Engineer: The target is a PqqD family protein from Gemmatimonadales: MNSDASLPVANPSVIFRELPEGGVIFSTVDEVYFGLNEVGARVWTLLPPVSRTFGEVVAALRAAYPDVDAEVIRTDVAELLAELERHGLLIGAGVPAAASAAREPQPR

The starting nanobody, numbered sequentially, is: QVQLQESGGGLVQAGGSLRLSCAVSGISLRLADMYWYRQAPGKQRELVAIITGSGKTNYADSAKGRFTISRDNTKNTVYLQMDNLKPEDTAVYYCNALRGIRMYWGQGTQVTVSS

Computed backbone of the complex, before any changes:
């Protein structure tokens, strides 16, 4: 929720394809596709280096969706970023590439 | 929690009309893409119509000219107006939402078109 919060970045192992109605994300590691709706695709294209902070993304969406309440937009963006991160599609901005390449054993 | 509840299905004679509704809670229709799918017995589920958060619409060839997808953002409800119905339109109709990367499905409503 902090507008000054640094954004996570796209995981370098994923491929994004913009479509007229949204987008598709392919995880090359998991070999799965995720469909991304129109708003979600716009958020994806605003990820670093386009924007640096959460507030910059929210501001861009408020400009694109002026008929939607600002708090609804802020909440939706925060939830989307969390969901993308939960699926490993985003990684933390302050995480060095070498550290993110280190693997921990996955539980089974 | 996100819930999609379809209604408005039923039995109708060929040439008739039905209006399906999908009441949505837990997400804003302005920020989601909404779909109608249908599945006839023994067939694969097929896309019928799309309405995006921005209001853009698209239709499968089988629906063009006969079906209209629309929404009411104040009621958070999506509609499918089905006109000039044919027996081959008989199916369970499902509402589907895409919010971000997550999809949600309703339970479906039966449409039966008699000849």
């Amino acid at each position: 929720m902090n507008s000054d919060a640094s954004l996570p970045v796209a995981n370098p192992s994923v491929i994004f394809r913009e479509l007229p109605e949204g987008g598709v994300i392919f995880s090359t590691v998991d070999e799965v596709y995720f469909g991304l709706n129109e708003v979600g695709a716009r958020v994806w294209t605003l990820l670093p280096p386009v924007s640096r902070t959460f507030g910059e993304v929210v501001a861009a969406l408020r400009a694109a969706y002026p008929d939607v309440d600002a708090e609804v937009i802020r909440t939706d963006v925060a939830e989307l970023l969390a969901e993308l991160e939960r699926h490993g599609l985003l990684i933390g901005a302050g995480v060095p590439a070498a550290a993110s390449a280190a693997r921990e054993p996955q539980p089974r | 929690q996100v819930q999609l509840q379809e209604s408005g299905g039923g039995l109708v004679q060929a040439g008739g009309s039905l209006r399906l509704s999908c009441a949505v809670s837990g997400i804003s229709l302005r920020l989601a893409d909404m779909y109608w799918y249908r599945q006839a017995p023994g067939k694969q589920r097929e896309l019928v119509a799309i309405i995006t958060g921005s209001g853009k619409t698209n239709y499968a060839d089988s629906a063009k000219g006969r079906f209209t997808i629309s929404r009411d953002n104040t009621k958070n409800t999506v509609y499918l107006q089905m006109d000039n119905l044919k027996p081959e339109d008989t199916a369970v109709y499902y509402c589907n939402a895409l919010r971000g990367i997550r999809m949600y499905w309703g339970q479906g409503t039966q449409v039966t078109v008699s000849s």

Analyst: All structures and binding outcomes here are computed, not measured.

Engineer: The first round is Leu31Asn in the binder's CDR1. The leucine packs against target Val39, Tyr65, Val68 and Asp76, and its backbone hydrogen-bonds to Asn37.

Analyst: That is a predicted loss. Asn31 makes no lasting contact, the pose shifts, and binder Arg30 loses its partners. This largely hydrophobic patch probably needs a nonpolar side chain.

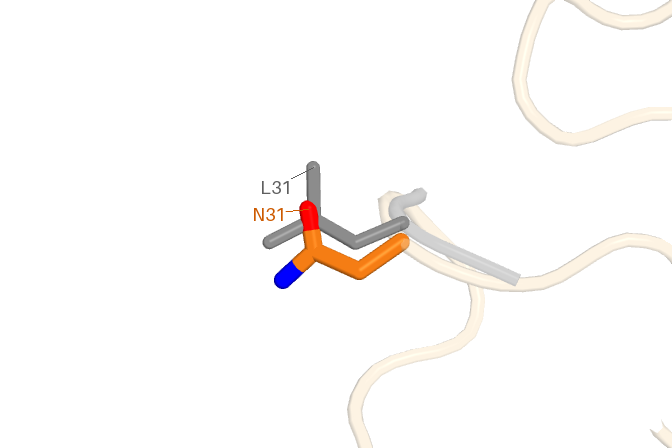
Leu31Asn, with the old binder overlaid on the new pose, old side chain gray and new orange; target residues, blue elsewhere, are too distant to draw. Throughout, dashed lines are the polar contacts of just the one model drawn; some don't hold up in repeat predictions, and the text doesn't count them.

Engineer: What about Arg99Lys in CDR3? The arginine forms salt bridges with the target's helical Asp76 and Glu79.

Analyst: A predicted gain, and it becomes the baseline. Lysine keeps only the Glu79 bridge, while binder Asn58 gains a hydrogen bond to target Glu21. The contacts don't clearly explain the gain.

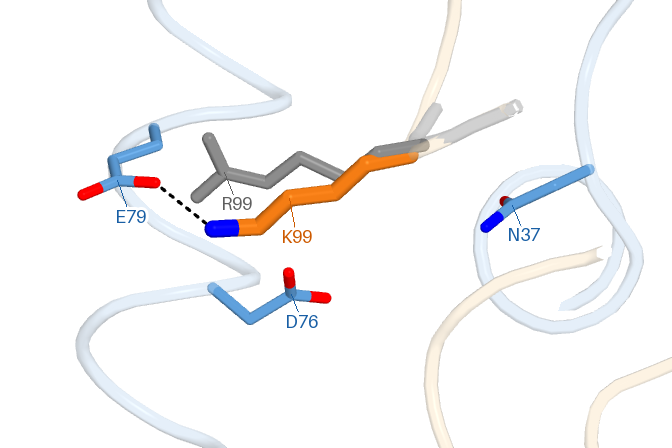
Arg99Lys with target Asp76 and Glu79.

Engineer: And Ile101Met? This CDR3 isoleucine rests on target Phe34, Leu36, Glu83, Leu84 and His87.

Analyst: Predicted binding is about level, so isoleucine stays. Methionine trades target Leu36 for Leu80, apparently filling the same hydrophobic site comparably.

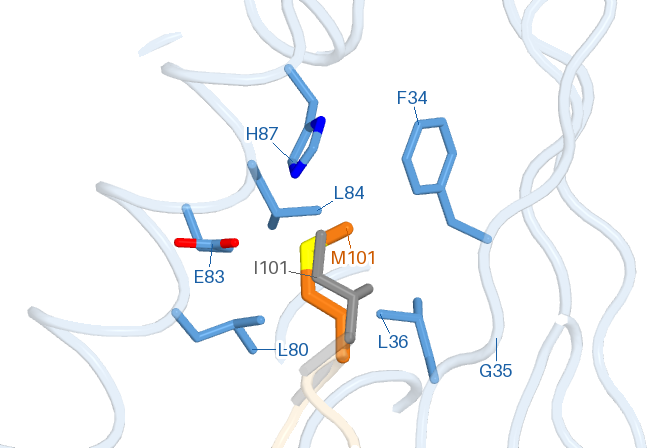
Ile101Met among target Phe34, Leu36, Leu80 and Leu84.

Engineer: Next is Asp33Asn in CDR1. The aspartate touches target Asn37 and hydrogen-bonds to Glu38's backbone, close to that residue's negative charge.

Analyst: This is a better predicted binder and the new baseline. Asn33 bonds to the backbones of both target Glu21 and Glu38. The amide likely removes repulsion while donating hydrogen bonds at the same size.

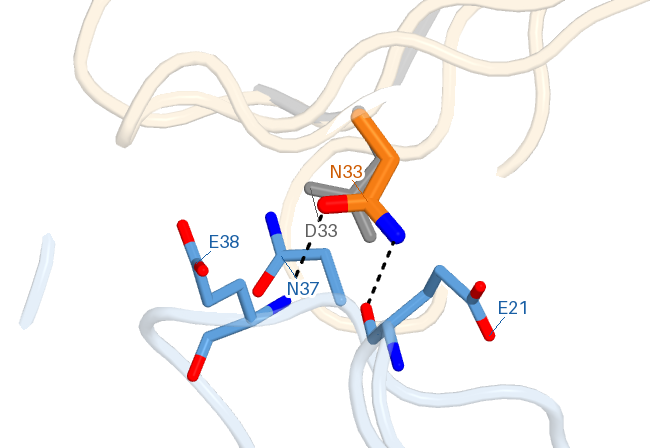
Asp33Asn with target Glu21, Asn37 and Glu38.

Engineer: How does Ser54Asp fare? This CDR2 serine hydrogen-bonds to target Glu38 through backbone and side chain.

Analyst: It is much less likely to bind, by the model. Both bonds vanish, and Asp54 puts a negative charge beside Glu38, probably repelling it.

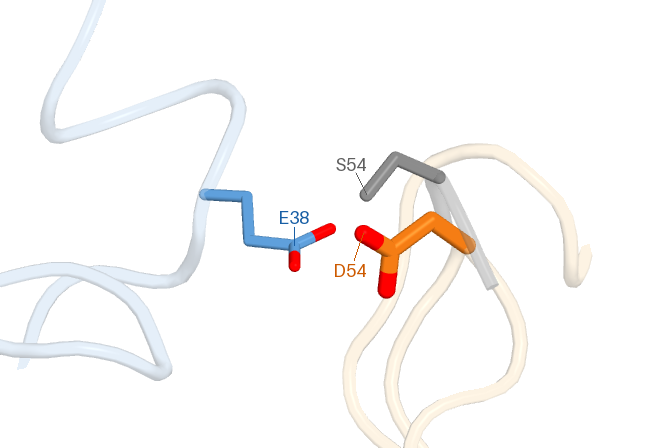
Ser54Asp beside target Glu38.

Engineer: Now Leu29Val, Thr52Val and Gly53Ala together. Leu29 has no regular target contact. In CDR2, Thr52 touches target Glu21 and Glu38, and both it and Gly53's backbone hydrogen-bond to Glu38.

Analyst: The trio is a predicted gain and becomes the baseline. Val29 stays off the interface, Val52 keeps the packing without the hydrogen bond, and Ala53 keeps its bond while reaching target Tyr65. That added packing may help, but no single replacement can be credited.

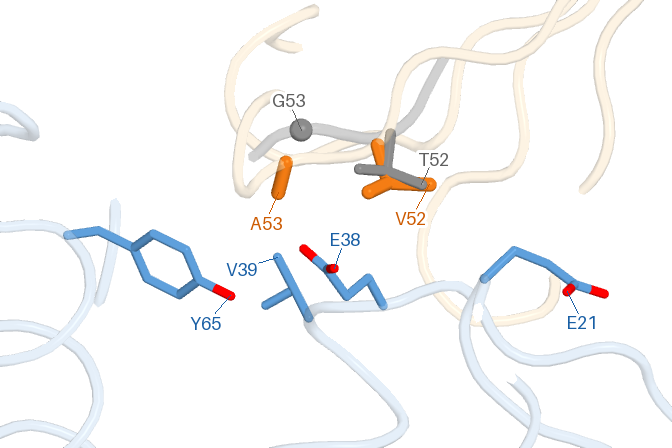
Thr52Val and Gly53Ala with target Glu21, Glu38 and Tyr65.

Engineer: What of Asn33Leu, at the residue bonded to the target's Glu21 and Glu38 backbones?

Analyst: A large predicted loss. Leucine touches target Glu21 and Asn37, but its side chain cannot hydrogen-bond, and binder Ser54 also loses a bond to Glu38. Packing seems a poor substitute here.

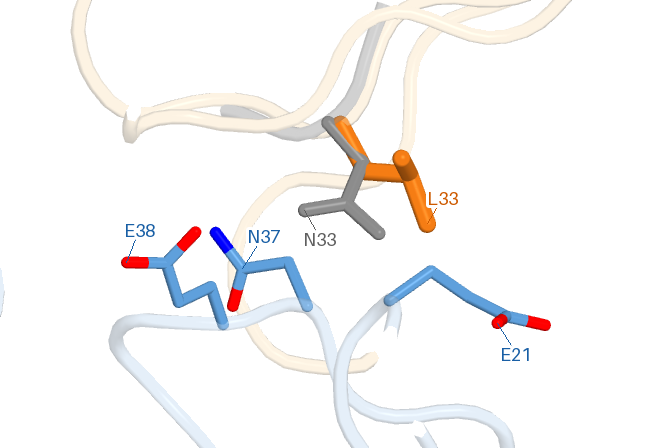
Asn33Leu with target Glu21, Asn37 and Glu38.

Engineer: Consider Asn33Phe, Val52Ser and Gly100Pro. Asn33 and Val52 both meet target Glu21 and Glu38; Gly100, in CDR3, makes backbone hydrogen bonds with Asn37.

Analyst: The combination is a far poorer predicted binder. No reliable pose emerges, so contacts cannot tell us which replacement is responsible.

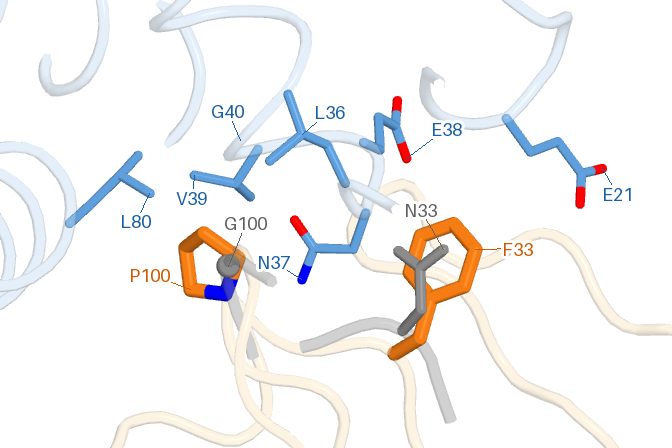
Gly100Pro and Asn33Phe with target Glu21, Asn37 and Glu38.

Engineer: And Leu31Lys, Ala53Leu and Ile101Val? Leu31 and Ala53 both touch target Tyr65, while Ile101 occupies the site around Phe34 and Leu84.

Analyst: The predicted loss is large. The pose moves, Lys31 and Leu53 hold no stable contacts, and Val101 packs only against target Phe34 and Glu83, adding a backbone bond to Gly35. Weakening two hydrophobic anchors together may be the cause.

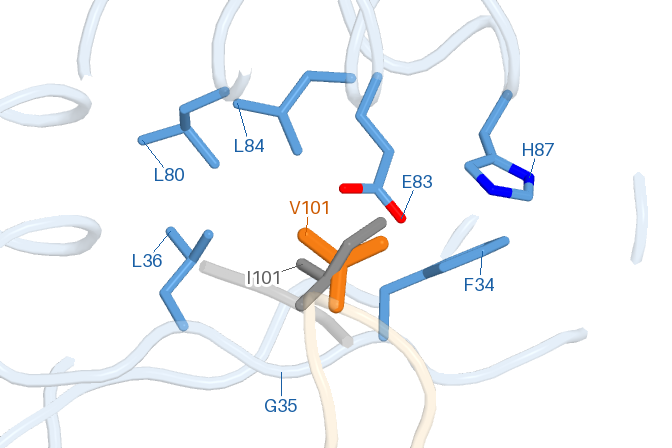
Ile101Val with target Phe34, Gly35 and Glu83.

Engineer: What does Val52Arg do? The valine lies against target Glu21 and Glu38.

Analyst: By the model, binding becomes far less likely. Arginine keeps that packing and bonds to target Pro20's backbone, but forms no salt bridge with either glutamate. Its bulk may fit poorly, though the contacts don't establish that.

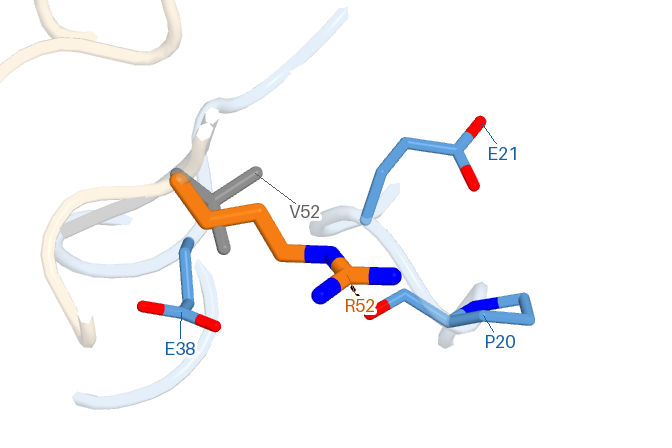
Val52Arg with target Pro20, Glu21 and Glu38.

Engineer: Take Leu31Tyr, Ala53Leu and Ile101Glu. Leu31 and Ala53 share target Tyr65, and Ile101 touches Phe34, Leu84 and Glu83, among others.

Analyst: They bring a large predicted loss, with no dependable pose. A carboxylate among hydrophobic residues and beside target Glu83 is plausibly unfavorable, but its effect isn't isolated.

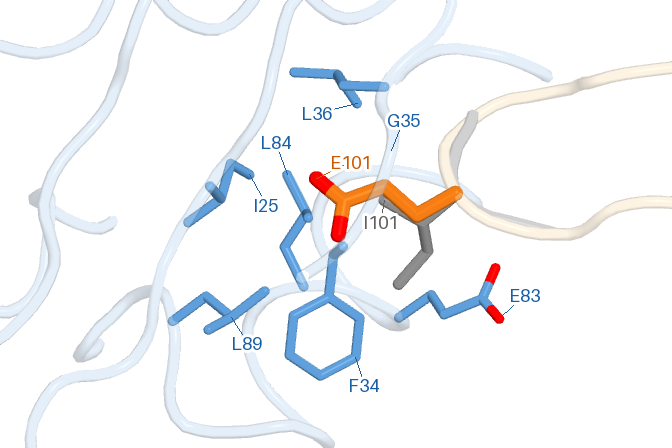
Ile101Glu, overlaid on the baseline pose, with target Phe34, Glu83 and Leu84.

Engineer: How about Asn33Tyr? The asparagine touches target Asn37 and bonds to the Glu21 and Glu38 backbones.

Analyst: That makes a much poorer predicted binder. Tyrosine bonds to both backbones too, but binder Val52 loses its packing and Ala53 its bond to target Glu38. The ring probably crowds CDR2.

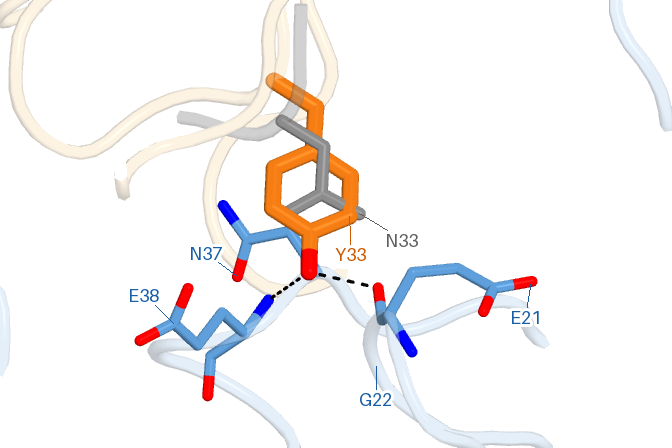
Asn33Tyr with target Glu21, Asn37 and Glu38.

Engineer: And Leu98Trp in CDR3? The leucine sits against target Leu36 and Asn37, with a backbone bond to Asn37.

Analyst: A large loss is predicted. Tryptophan gains a bond to target Gly35's backbone but leaves Leu36, and binder Ile101 loses Leu84. The bulky ring may unseat the loop.

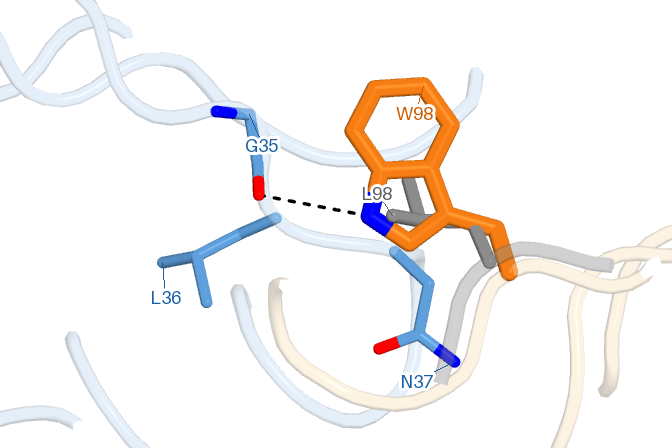
Leu98Trp with target Gly35, Leu36 and Asn37.

Engineer: Next, Lys56Arg in CDR2. The lysine only grazes target Pro20 and Glu38.

Analyst: The prediction hardly moves, so lysine stays. Arginine bonds to target Pro20's backbone and forms a salt bridge with Glu38, but such peripheral contacts may be worth little.

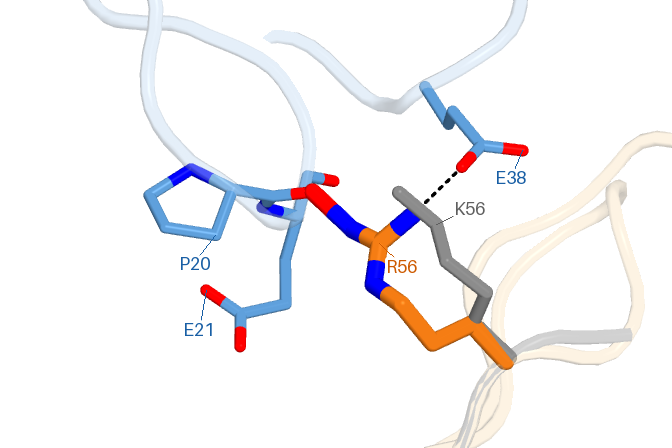
Lys56Arg with target Pro20 and Glu38.

Engineer: What about Asn33Gly, Ala53Leu and Gly100Tyr? Asn33 bonds to target Glu21 and Glu38, Ala53 to Glu38, and Gly100 to Asn37.

Analyst: This variant is far less likely to bind, by the model. Tyr100 reaches target Asp76 and Leu80, and Leu53 reaches Val39, but the bonds at 33 and 53 disappear and binder Leu31 loses Val39 and Tyr65. The additions apparently can't offset this, though blame can't be apportioned.

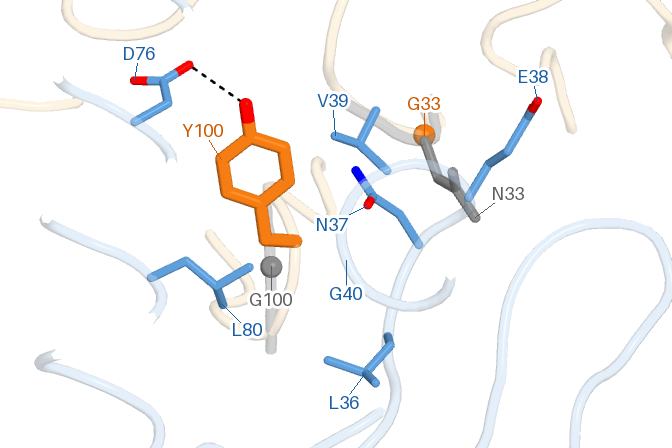
Gly100Tyr and Asn33Gly with target Asn37, Glu38, Asp76 and Leu80.

Engineer: Now Arg30Asn, Asn33Leu and Lys99Arg. Arg30 and Lys99 form salt bridges with target Asp67 and Asp76 respectively, and Asn33 bonds to the Glu21 and Glu38 backbones.

Analyst: The result is a large predicted loss, without a trustworthy pose. Asn33Leu was very costly alone and could suffice, so this says little about the other two.

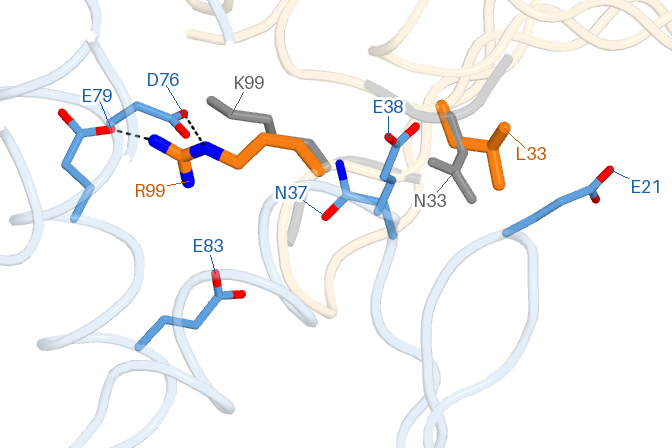
Lys99Arg and Asn33Leu with target Glu21, Glu38, Asp76 and Glu79.

Engineer: And Gly100Pro alone, where glycine's backbone bonds to target Asn37?

Analyst: It is a far poorer predicted binder. Proline touches target Leu80 but keeps only one bond to Asn37, and binder Ile101 loses Leu84 and His87. Proline's rigid ring and missing backbone NH probably disturb the loop's fit.

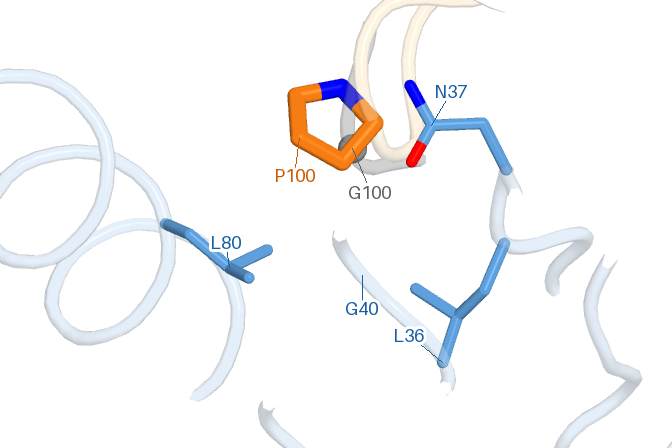
Gly100Pro with target Asn37 and Leu80.

Engineer: What of Val52Phe, Ala53Lys and Ile101His? Val52 and Ala53 adjoin target Glu38, and Ile101 rests on Phe34, Leu36 and Leu84.

Analyst: Together they give a large predicted loss, and the pose is too uncertain to read. Crowding in CDR2 or polarity at 101 could each contribute.

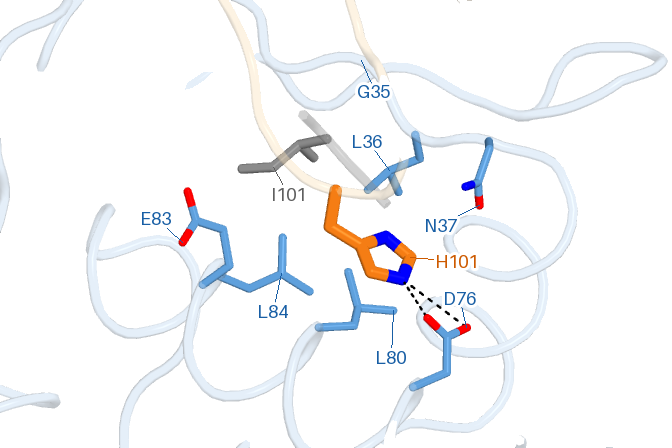
Ile101His with target Leu36, Glu83 and Leu84.

Engineer: How does Lys99Arg fare by itself? The lysine currently pairs with target Asp76.

Analyst: Predicted binding is essentially unchanged, so lysine stays. Arginine bridges both target Asp76 and Glu79. Either positive residue seems adequate now, so lysine's earlier advantage may depend on context.

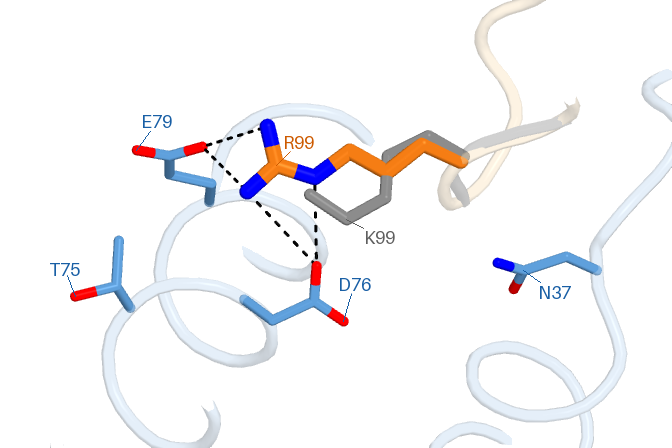
Lys99Arg with target Asp76 and Glu79.

Engineer: Which design is best overall?

Analyst: The baseline carrying Leu29Val, Asp33Asn, Thr52Val, Gly53Ala and Arg99Lys. It is a far better predicted binder than the start, with a confidently modelled interface.

Its sequence is: QVQLQESGGGLVQAGGSLRLSCAVSGISVRLANMYWYRQAPGKQRELVAIIVASGKTNYADSAKGRFTISRDNTKNTVYLQMDNLKPEDTAVYYCNALKGIRMYWGQGTQVTVSS

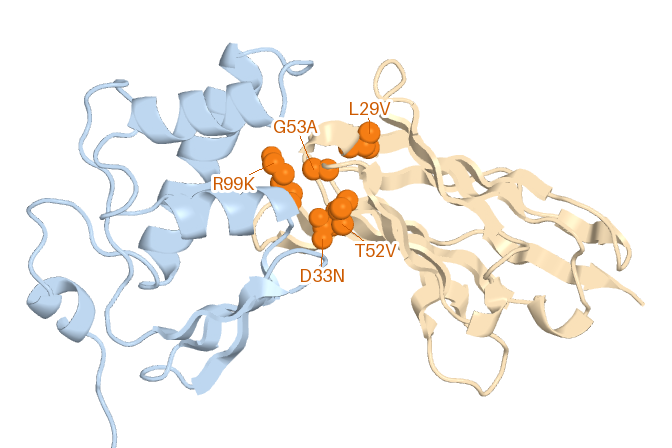
The final complex, with the target pale blue, the binder pale orange and changed side chains as orange spheres.

Engineer: So what does this target want from a binder?

Analyst: The predictions favor a close hydrogen-bonding fit around target Asn37 and Glu38. That means a compact, neutral donor, asparagine, at binder position 33, serine at 54, small residues at 52 and 53, and leucine at 98 and glycine at 100 for backbone bonds to Asn37.

They also favor two hydrophobic anchors: binder Leu31 on target Val39, Tyr65 and Val68, and isoleucine or methionine at 101 against Phe34 and Leu84. Positive binder residues at 30, 99 and 102 pair with target Asp67, Asp76 and Glu83, although only 99 is varied alone.

The predictions disfavor negative charge near target Glu38, a polar residue at binder position 31, proline at 100, and larger side chains at 33, 52 or 98, even when these add contacts.